The surface covered by the binder in this case was a patchwork of helices, short strands and loops, where hydrophobic side chains lay among acidic and amide groups. It belonged to a lasso peptide biosynthesis chaperone of the PqqD family, from Bacillales, and the binder was a nanobody (VHH). All structures were computed, and every statement about binding is a prediction drawn from those models, not a measurement.

Target sequence: MSTNQSLLPARPIQRETGNIASDMNGEKVLLNVNKGKYFNLGEIGGVIWELLEQPMSIRSIVDQLLSIYAVERATCEQQLLAFLDQLLDEGLIFMHDEVRD

Starting nanobody, numbered sequentially along the chain: DVQLVESGGGVVQPGGSLRLSCVASGYTFSSLFMGWYRQAPGKEREKVAHIADSGRTYYADSAKGRFTISRDESKNTVYLQMNSLRPEDTAAYYCRAEIIRPGGNYWGQGTLVTVSS

Predicted complex (target, then binder):
């Protein structure tokens, strides 16, 4: 069985530069200048985007979201991981190297 | 895809009550929260209330004590009970659902509430 720690990986995540963000009706919309592509992150995705101005672990992001929204942890973790995978695939965020000390 | 269908709007006298319903259809899944927004003529859309999947609720100051949001998870339905209605509550009321994913924001078409004598 996999030793994957997909729910709470240790590697910090941070947003990439080169995106123009605007708020539209409470939703965060990004324009990636290099690709000319448009991404609507939604309200909660917008909050996550703001948190990612600085490096953050997935655990820290989840804790912040639970503090703000009081949602169920398991659902939040699952949706957050899928969201971050999509942003990573689009080159909107990156992961720092894993710290093993 | 999720579609949201609101119902329950109408015309009511000041002091009256209405109950709005919002049913999610299509793919049905737990959203992190569902809620109600409203937009009066010439004004920006504003949040009225939301309910998280945990059951925790939020109310704007203008709604506190008069409106109650509730959720029937088995039917993917959210209700807004509006009591002691005032003319300033006149607006189009929109249901919203949000999940954490790009494009995971869903809006209904709106239901009109008019409070006038």

The starting design served as the first running best, although it could not be placed on the target with confidence.

The first trial made D53N in CDR2, where the aspartate had no reliable contacts to assign. When this edit was introduced, predicted binding was weakened. The variant also lacked a dependable pose, so the cost of removing the charge had no structural explanation.

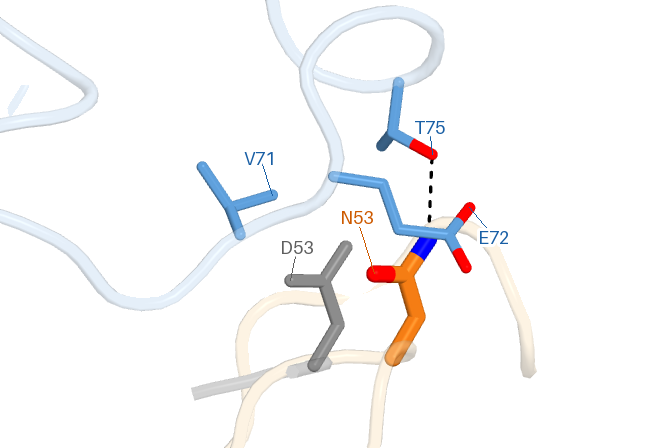
D53N near target V71, E72 and T75, with the old side chain in gray, the new one in orange and target residues in blue. Throughout, dashed lines are the polar contacts of just the one model drawn; only those that persist from model to model count as bonds in the text.

R56I exchanged a charged CDR2 residue, likewise without known partners, for a hydrophobic one. With R56I in place, modelled binding was about the same as for the running best. The placement remained uncertain, and the arginine was kept.

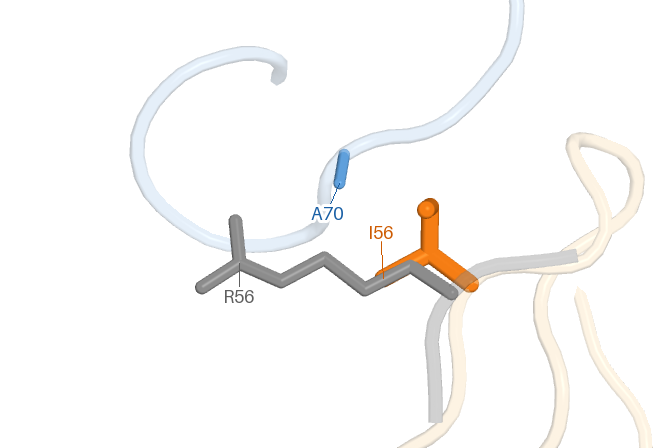
R56I beside target A70.

N105S shortened a CDR3 residue whose contacts were also undefined. The prediction was a far better binder. A confident pose emerged, with S105 hydrogen bonding to target E27 through both backbone and side chain. A small hydroxyl-bearing residue probably let the loop settle close to this carboxylate. The variant became the running best.

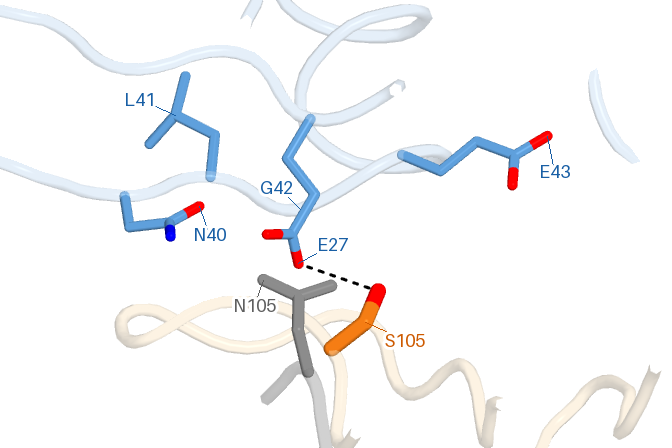
N105S with target E27, N40, L41, G42 and E43.

R101Y replaced a CDR3 arginine that only grazed target N40, L41 and F83. When it was introduced into the running best, predicted binding was weakened. The tyrosine rested on target A82, but binder L32 left target Q79, and the backbone hydrogen bonds from binder G104 and S105 to target N40 and E27 disappeared. In this setting, the ring apparently displaced other parts of the interface.

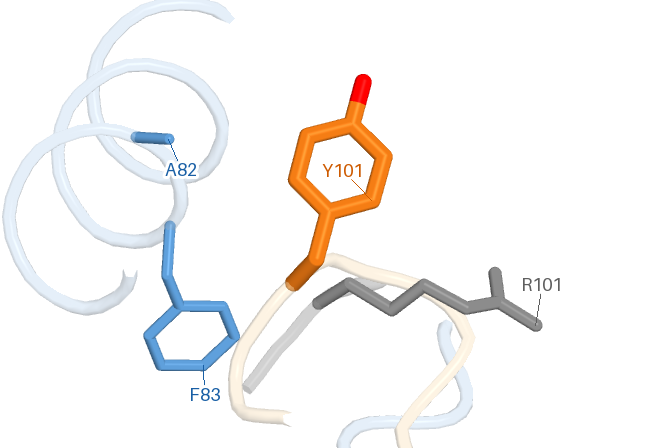
R101Y with target A82 and F83.

D53G removed a side chain that now lay against target V71 and E72 and hydrogen bonded to the E72 backbone. With glycine in place, computed binding was far weaker than for the running best. No reliable pose survived, suggesting that the aspartate helped fasten CDR2 to this target loop.

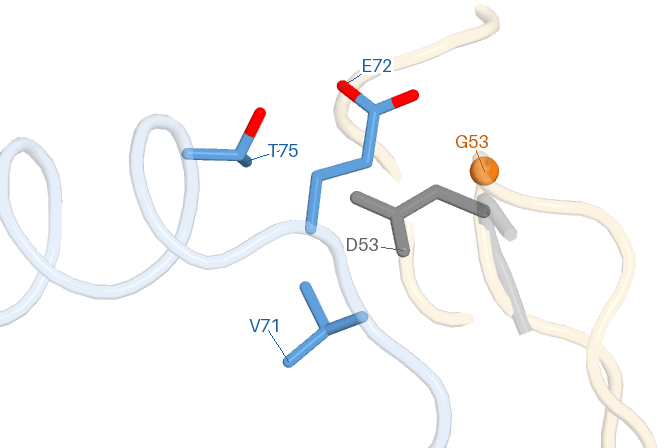
D53G with target V71, E72 and T75.

The next trial combined L32Y, A52G and P102L. In CDR1, L32 had nestled among target I44, V71, T75, C76 and Q79, while A52 touched target V71 and P102 met target F83 and Q86. Together they gave a worse predicted binder.

L102 reached further, adding target F39, L41 and L87 and a backbone hydrogen bond to Q86. G52 bonded backbone to backbone with target A70, and binder S31 and D53 gained hydrogen bonds to target Q79 and T75. However, Y32 held no steady contact, and binder S54, I100 and G104 lost their links to target A70, I48 and N40, respectively. Vacating the leucine's hydrophobic niche may have outweighed the gains, though no edit was isolated.

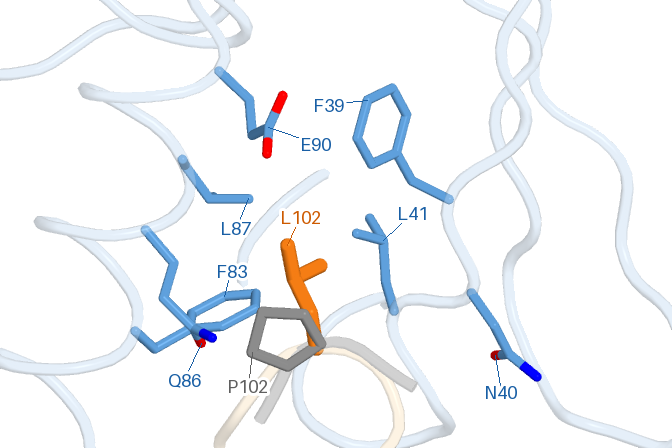
P102L with target F39, L41, F83, Q86 and L87.

R101P returned to the arginine that brushed target N40, L41 and F83. When proline was introduced, predicted binding was greatly weakened. The model no longer settled on a pose. Proline restricts the backbone and removes its amide hydrogen, and placing it directly before binder P102 may have distorted CDR3.

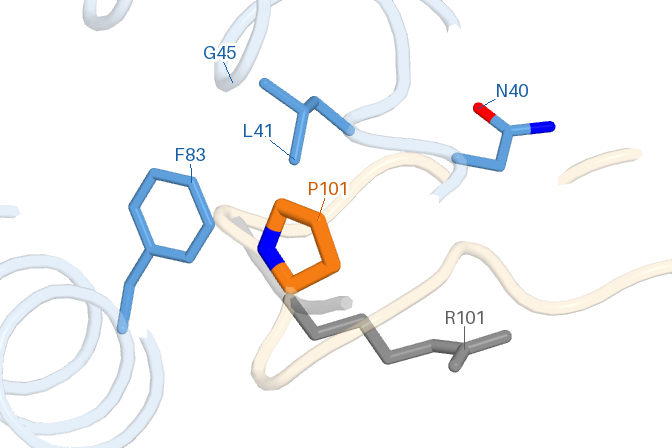
R101P with target N40, L41, G45 and F83.

D53Q altered the aspartate that contacted target V71 and E72. With glutamine in place, modelled binding was far weaker, and the pose became uncertain. Since asparagine and glycine had also fared worse, the position seemed to need a short carboxylate, which is well suited to accepting a backbone hydrogen bond.

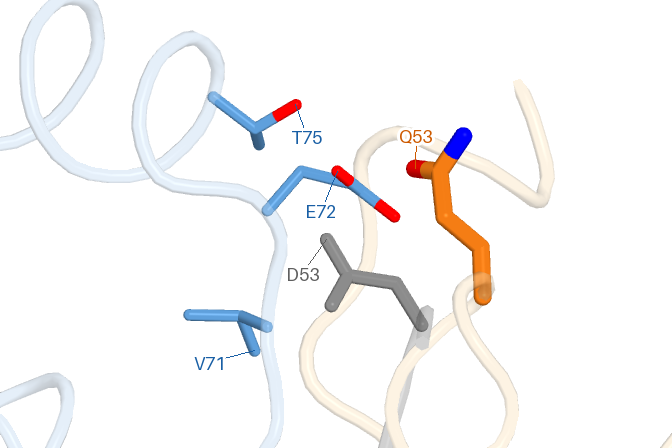
D53Q with target V71, E72 and T75.

S54D changed the neighbouring serine, which hydrogen bonded to the backbone of target A70 and leaned on E72. The result was a far worse predicted binder, with no trustworthy placement. Aspartate cannot donate a hydrogen bond as a hydroxyl does, and its charge may have been repelled by target E72.

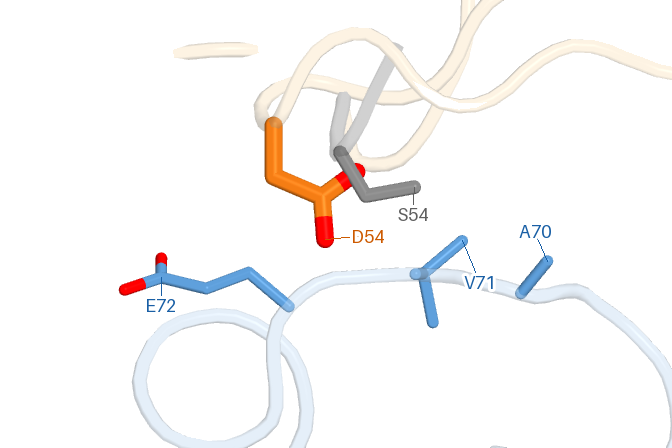
S54D with target A70, V71 and E72.

S30T, L32M and G104E were tried together. S30 had skimmed target Q79, L32 had filled the niche around target I44 and V71, and G104 had bonded backbone to backbone with target N40. When these edits were introduced, predicted binding was greatly weakened.

M32 kept the leucine's partners, T30 made a backbone hydrogen bond to target Q79, and binder D53 gained a bond to target T75. E104, however, had no lasting contact. Binder S105 lost its backbone bond to target E27, and binder R96 shifted its packing from target E43 to E27. A glutamate beside this acidic patch was a plausible cause, but it was not tested alone.

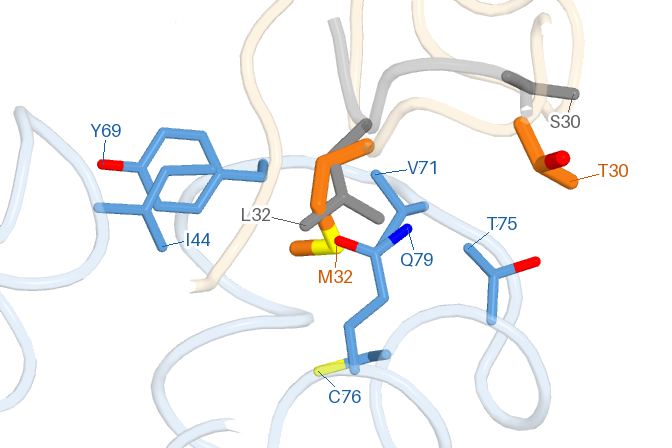
L32M and S30T with target I44, Y69, V71, T75, C76 and Q79.

I99V trimmed a CDR3 residue at the edge of target Q79. With valine in place, computed binding was about the same. V99 made firmer contact with Q79, to no evident benefit, and the isoleucine stayed.

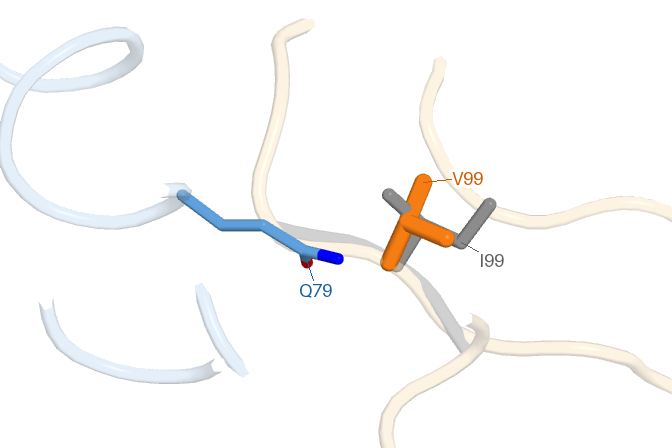
I99V beside target Q79.

F29N replaced a CDR1 phenylalanine that had no consistent contact with the target. The prediction was a better binder. N29 made no steady contact either, although binder F33 now lay against target E43. The effect was probably indirect, perhaps through the shape of CDR1. This variant became the running best.

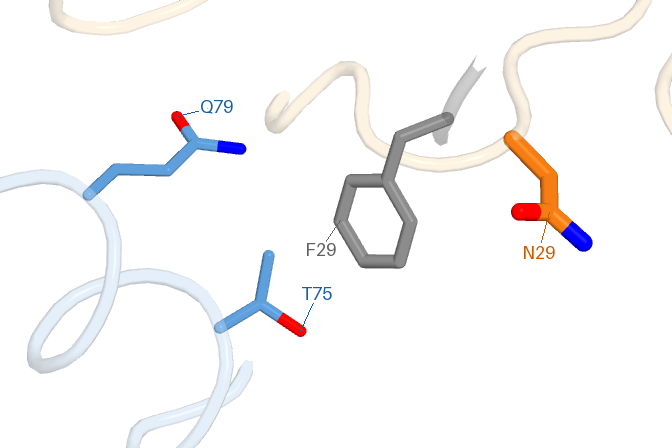
F29N near target T75 and Q79.

R101Y was then tried with N29 present, the arginine still only skirting target N40, L41 and F83. When it was introduced, predicted binding was greatly weakened. Y101 scarcely reached target F83 and Q86, and while binder I100 gained target L80, binder A52 lost V71. The ring again seemed poorly seated among these neighbours.

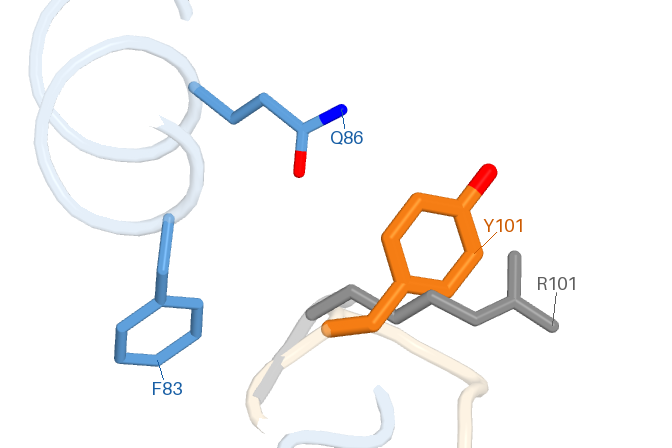
R101Y with target F83 and Q86.

N29F, I99M and S105N came as a set. N29 had no steady partner, I99 lightly touched target Q79, and S105 hydrogen bonded to target E27. With all three in place, modelled binding was far weaker. F29 stayed out of contact, M99 met target Q79, and N105 both touched and bonded to target E27, while binder F33 lost target E43. These contacts hardly explained so large a drop, but the set had undone both earlier favourable edits.

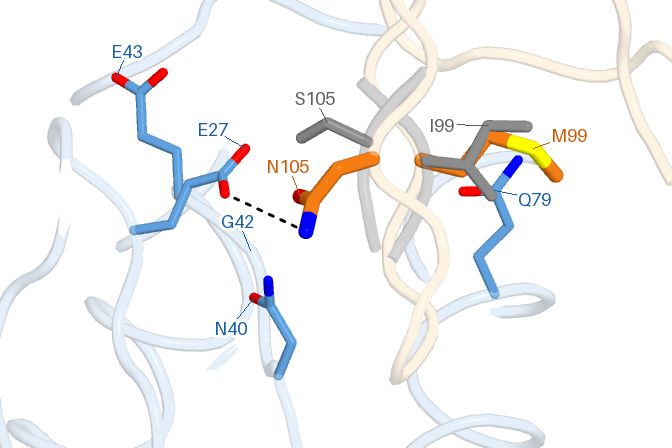
S105N and I99M with target E27, N40, G42, E43 and Q79.

Another trial joined D53R, I100K and P102V. D53 had held target V71 and E72, and P102 had rested on target F83 and Q86. I100 had lain among target I44, I48, Q79 and F83, with its backbone bonded to Q79. The combination was a far worse predicted binder and had no credible pose. Losing the aspartate or forcing lysine into a hydrophobic site could each have been responsible.

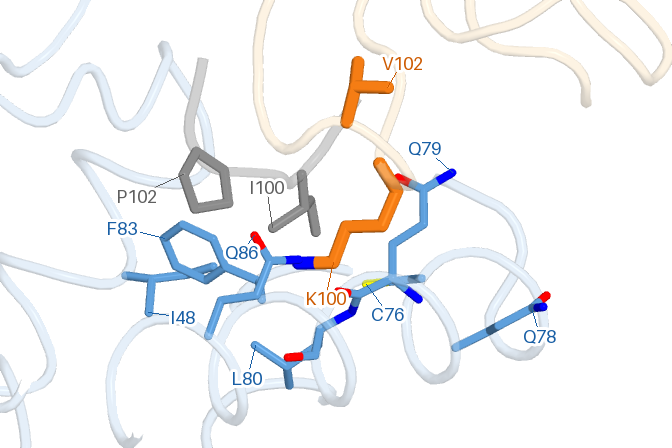
I100K and P102V, with the variant laid onto the earlier design's pose, near target I48, Q79, L80, F83 and Q86.

Y58E changed a CDR2 tyrosine with no regular target contact. When it was introduced, predicted binding was left essentially unchanged. E58 also stayed clear of the target, which probably explained the tolerance, and binder I99 moved against target Q79. The edit was not kept at this stage.

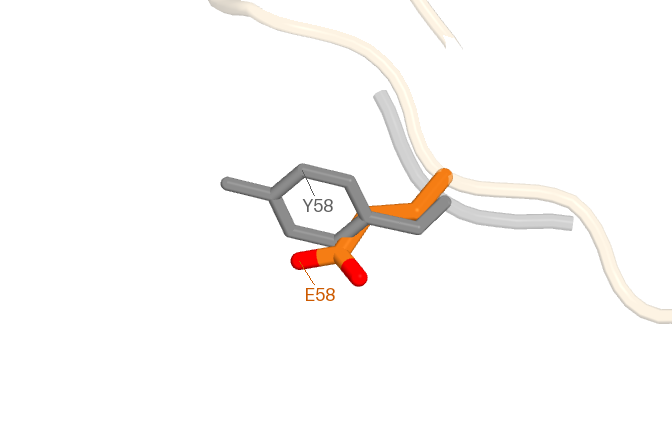
Y58E, with no target residue close enough to be drawn.

R96L replaced the arginine at the base of CDR3, which lay against target E43 and formed a salt bridge with it. With leucine in place, computed binding was far weaker. L96 found no stable partner, and binder F33 also lost target E43. The acidic side chain had apparently needed its positive counterpart.

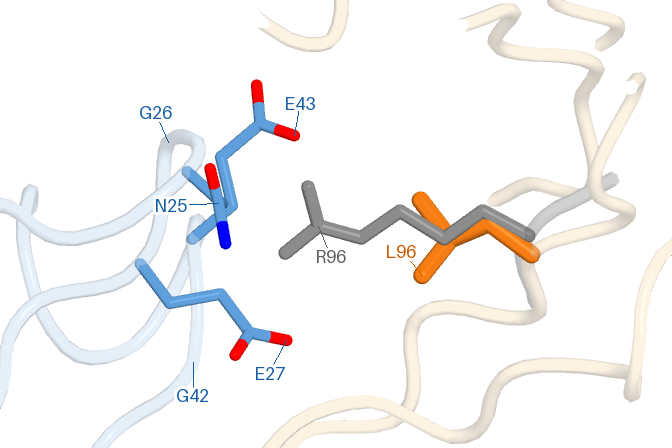
R96L with target N25, E27, G42 and E43.

L32I, Y58E and R101Y were made together. L32 had contacted target I44, V71, T75, C76 and Q79, Y58 had no steady partner, and R101 had grazed target N40, L41 and F83. The prediction was a better binder, which became the running best.

I32 sat against target I44, Y69 and V71, and E58 remained out of contact. Y101 now spread over target Q79, A82, F83 and Q86, with a backbone hydrogen bond to Q79. Binder N29 gained target Q79, and binder A52 and S54 gained A70. In exchange, binder F33 left target I44, and binder Y37 and K47 lost their polar links to target E43.

Alone, R101Y had been harmful and Y58E neutral. The branched isoleucine may have shifted the binder enough to seat the tyrosine, but L32I was never tested singly, so the credit belonged to the combination.

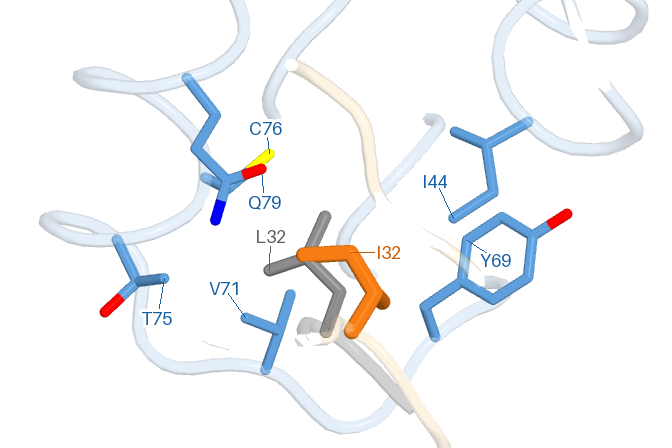
L32I with target I44, Y69, V71, T75, C76 and Q79.

S105Y enlarged the serine that now touched target E27 and hydrogen bonded to the backbone of target E43. When it was introduced, predicted binding was greatly weakened, and the pose could no longer be defined. As serine had also outperformed asparagine, space here was probably tight.

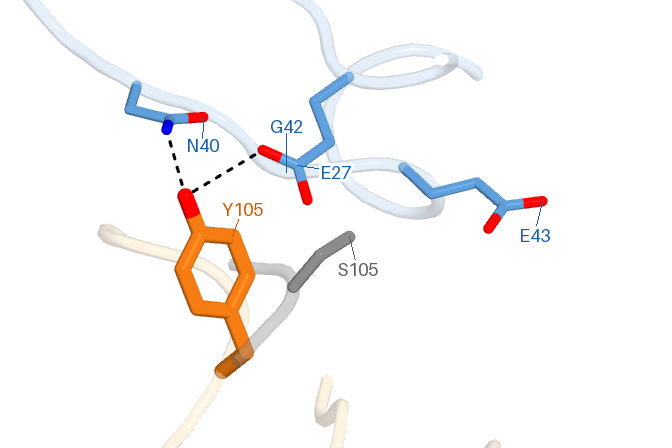
S105Y with target E27, N40, G42 and E43.

The best design overall carried F29N, L32I, Y58E, R101Y and N105S. It had a confident modelled interface and was predicted to bind far better than the start.

Final sequence: DVQLVESGGGVVQPGGSLRLSCVASGYTNSSIFMGWYRQAPGKEREKVAHIADSGRTEYADSAKGRFTISRDESKNTVYLQMNSLRPEDTAAYYCRAEIIYPGGSYWGQGTLVTVSS

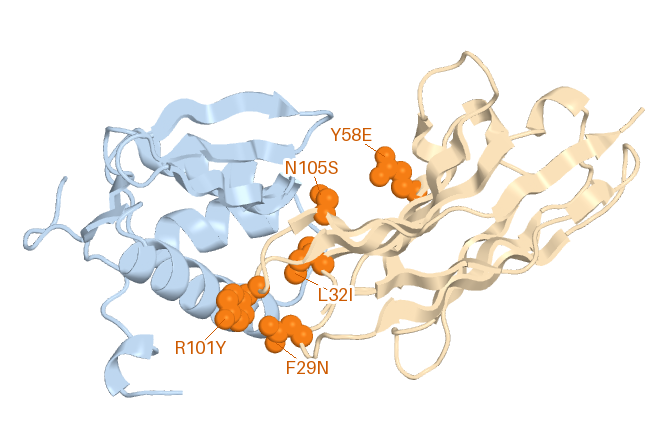
The final complex, with the target in pale blue, the binder in pale orange and the side chains that differ from the start as orange spheres.

The predictions favoured complementary groups at the target's acidic patch: an arginine at binder position 96 to pair with target E43, and a small serine at 105 beside target E27. Binder W107 also hydrogen bonded to target E27, and binder E98 bonded to the backbone of target E43 and I44 despite the nearby like charge. Along target A70 to E72, the models preferred short polar residues, aspartate at binder 53 and serine at 54.

The hydrophobic surface around target I44, Y69, V71 and F83 was best served by aliphatic side chains at binder 32 and 100. Tyrosine at 101 covered the helix from target Q79 to Q86, but paid off only alongside I32 and E58. Asparagine was preferred to phenylalanine at binder 29, while 58 and 99 tolerated the single changes tried. The predictions argued against bulk at 105, proline at 101, an acid at 54 and any loss of D53 or R96. More tentatively, since these came in combined edits, they also disfavoured tyrosine at 32 and charge at 100 or 104.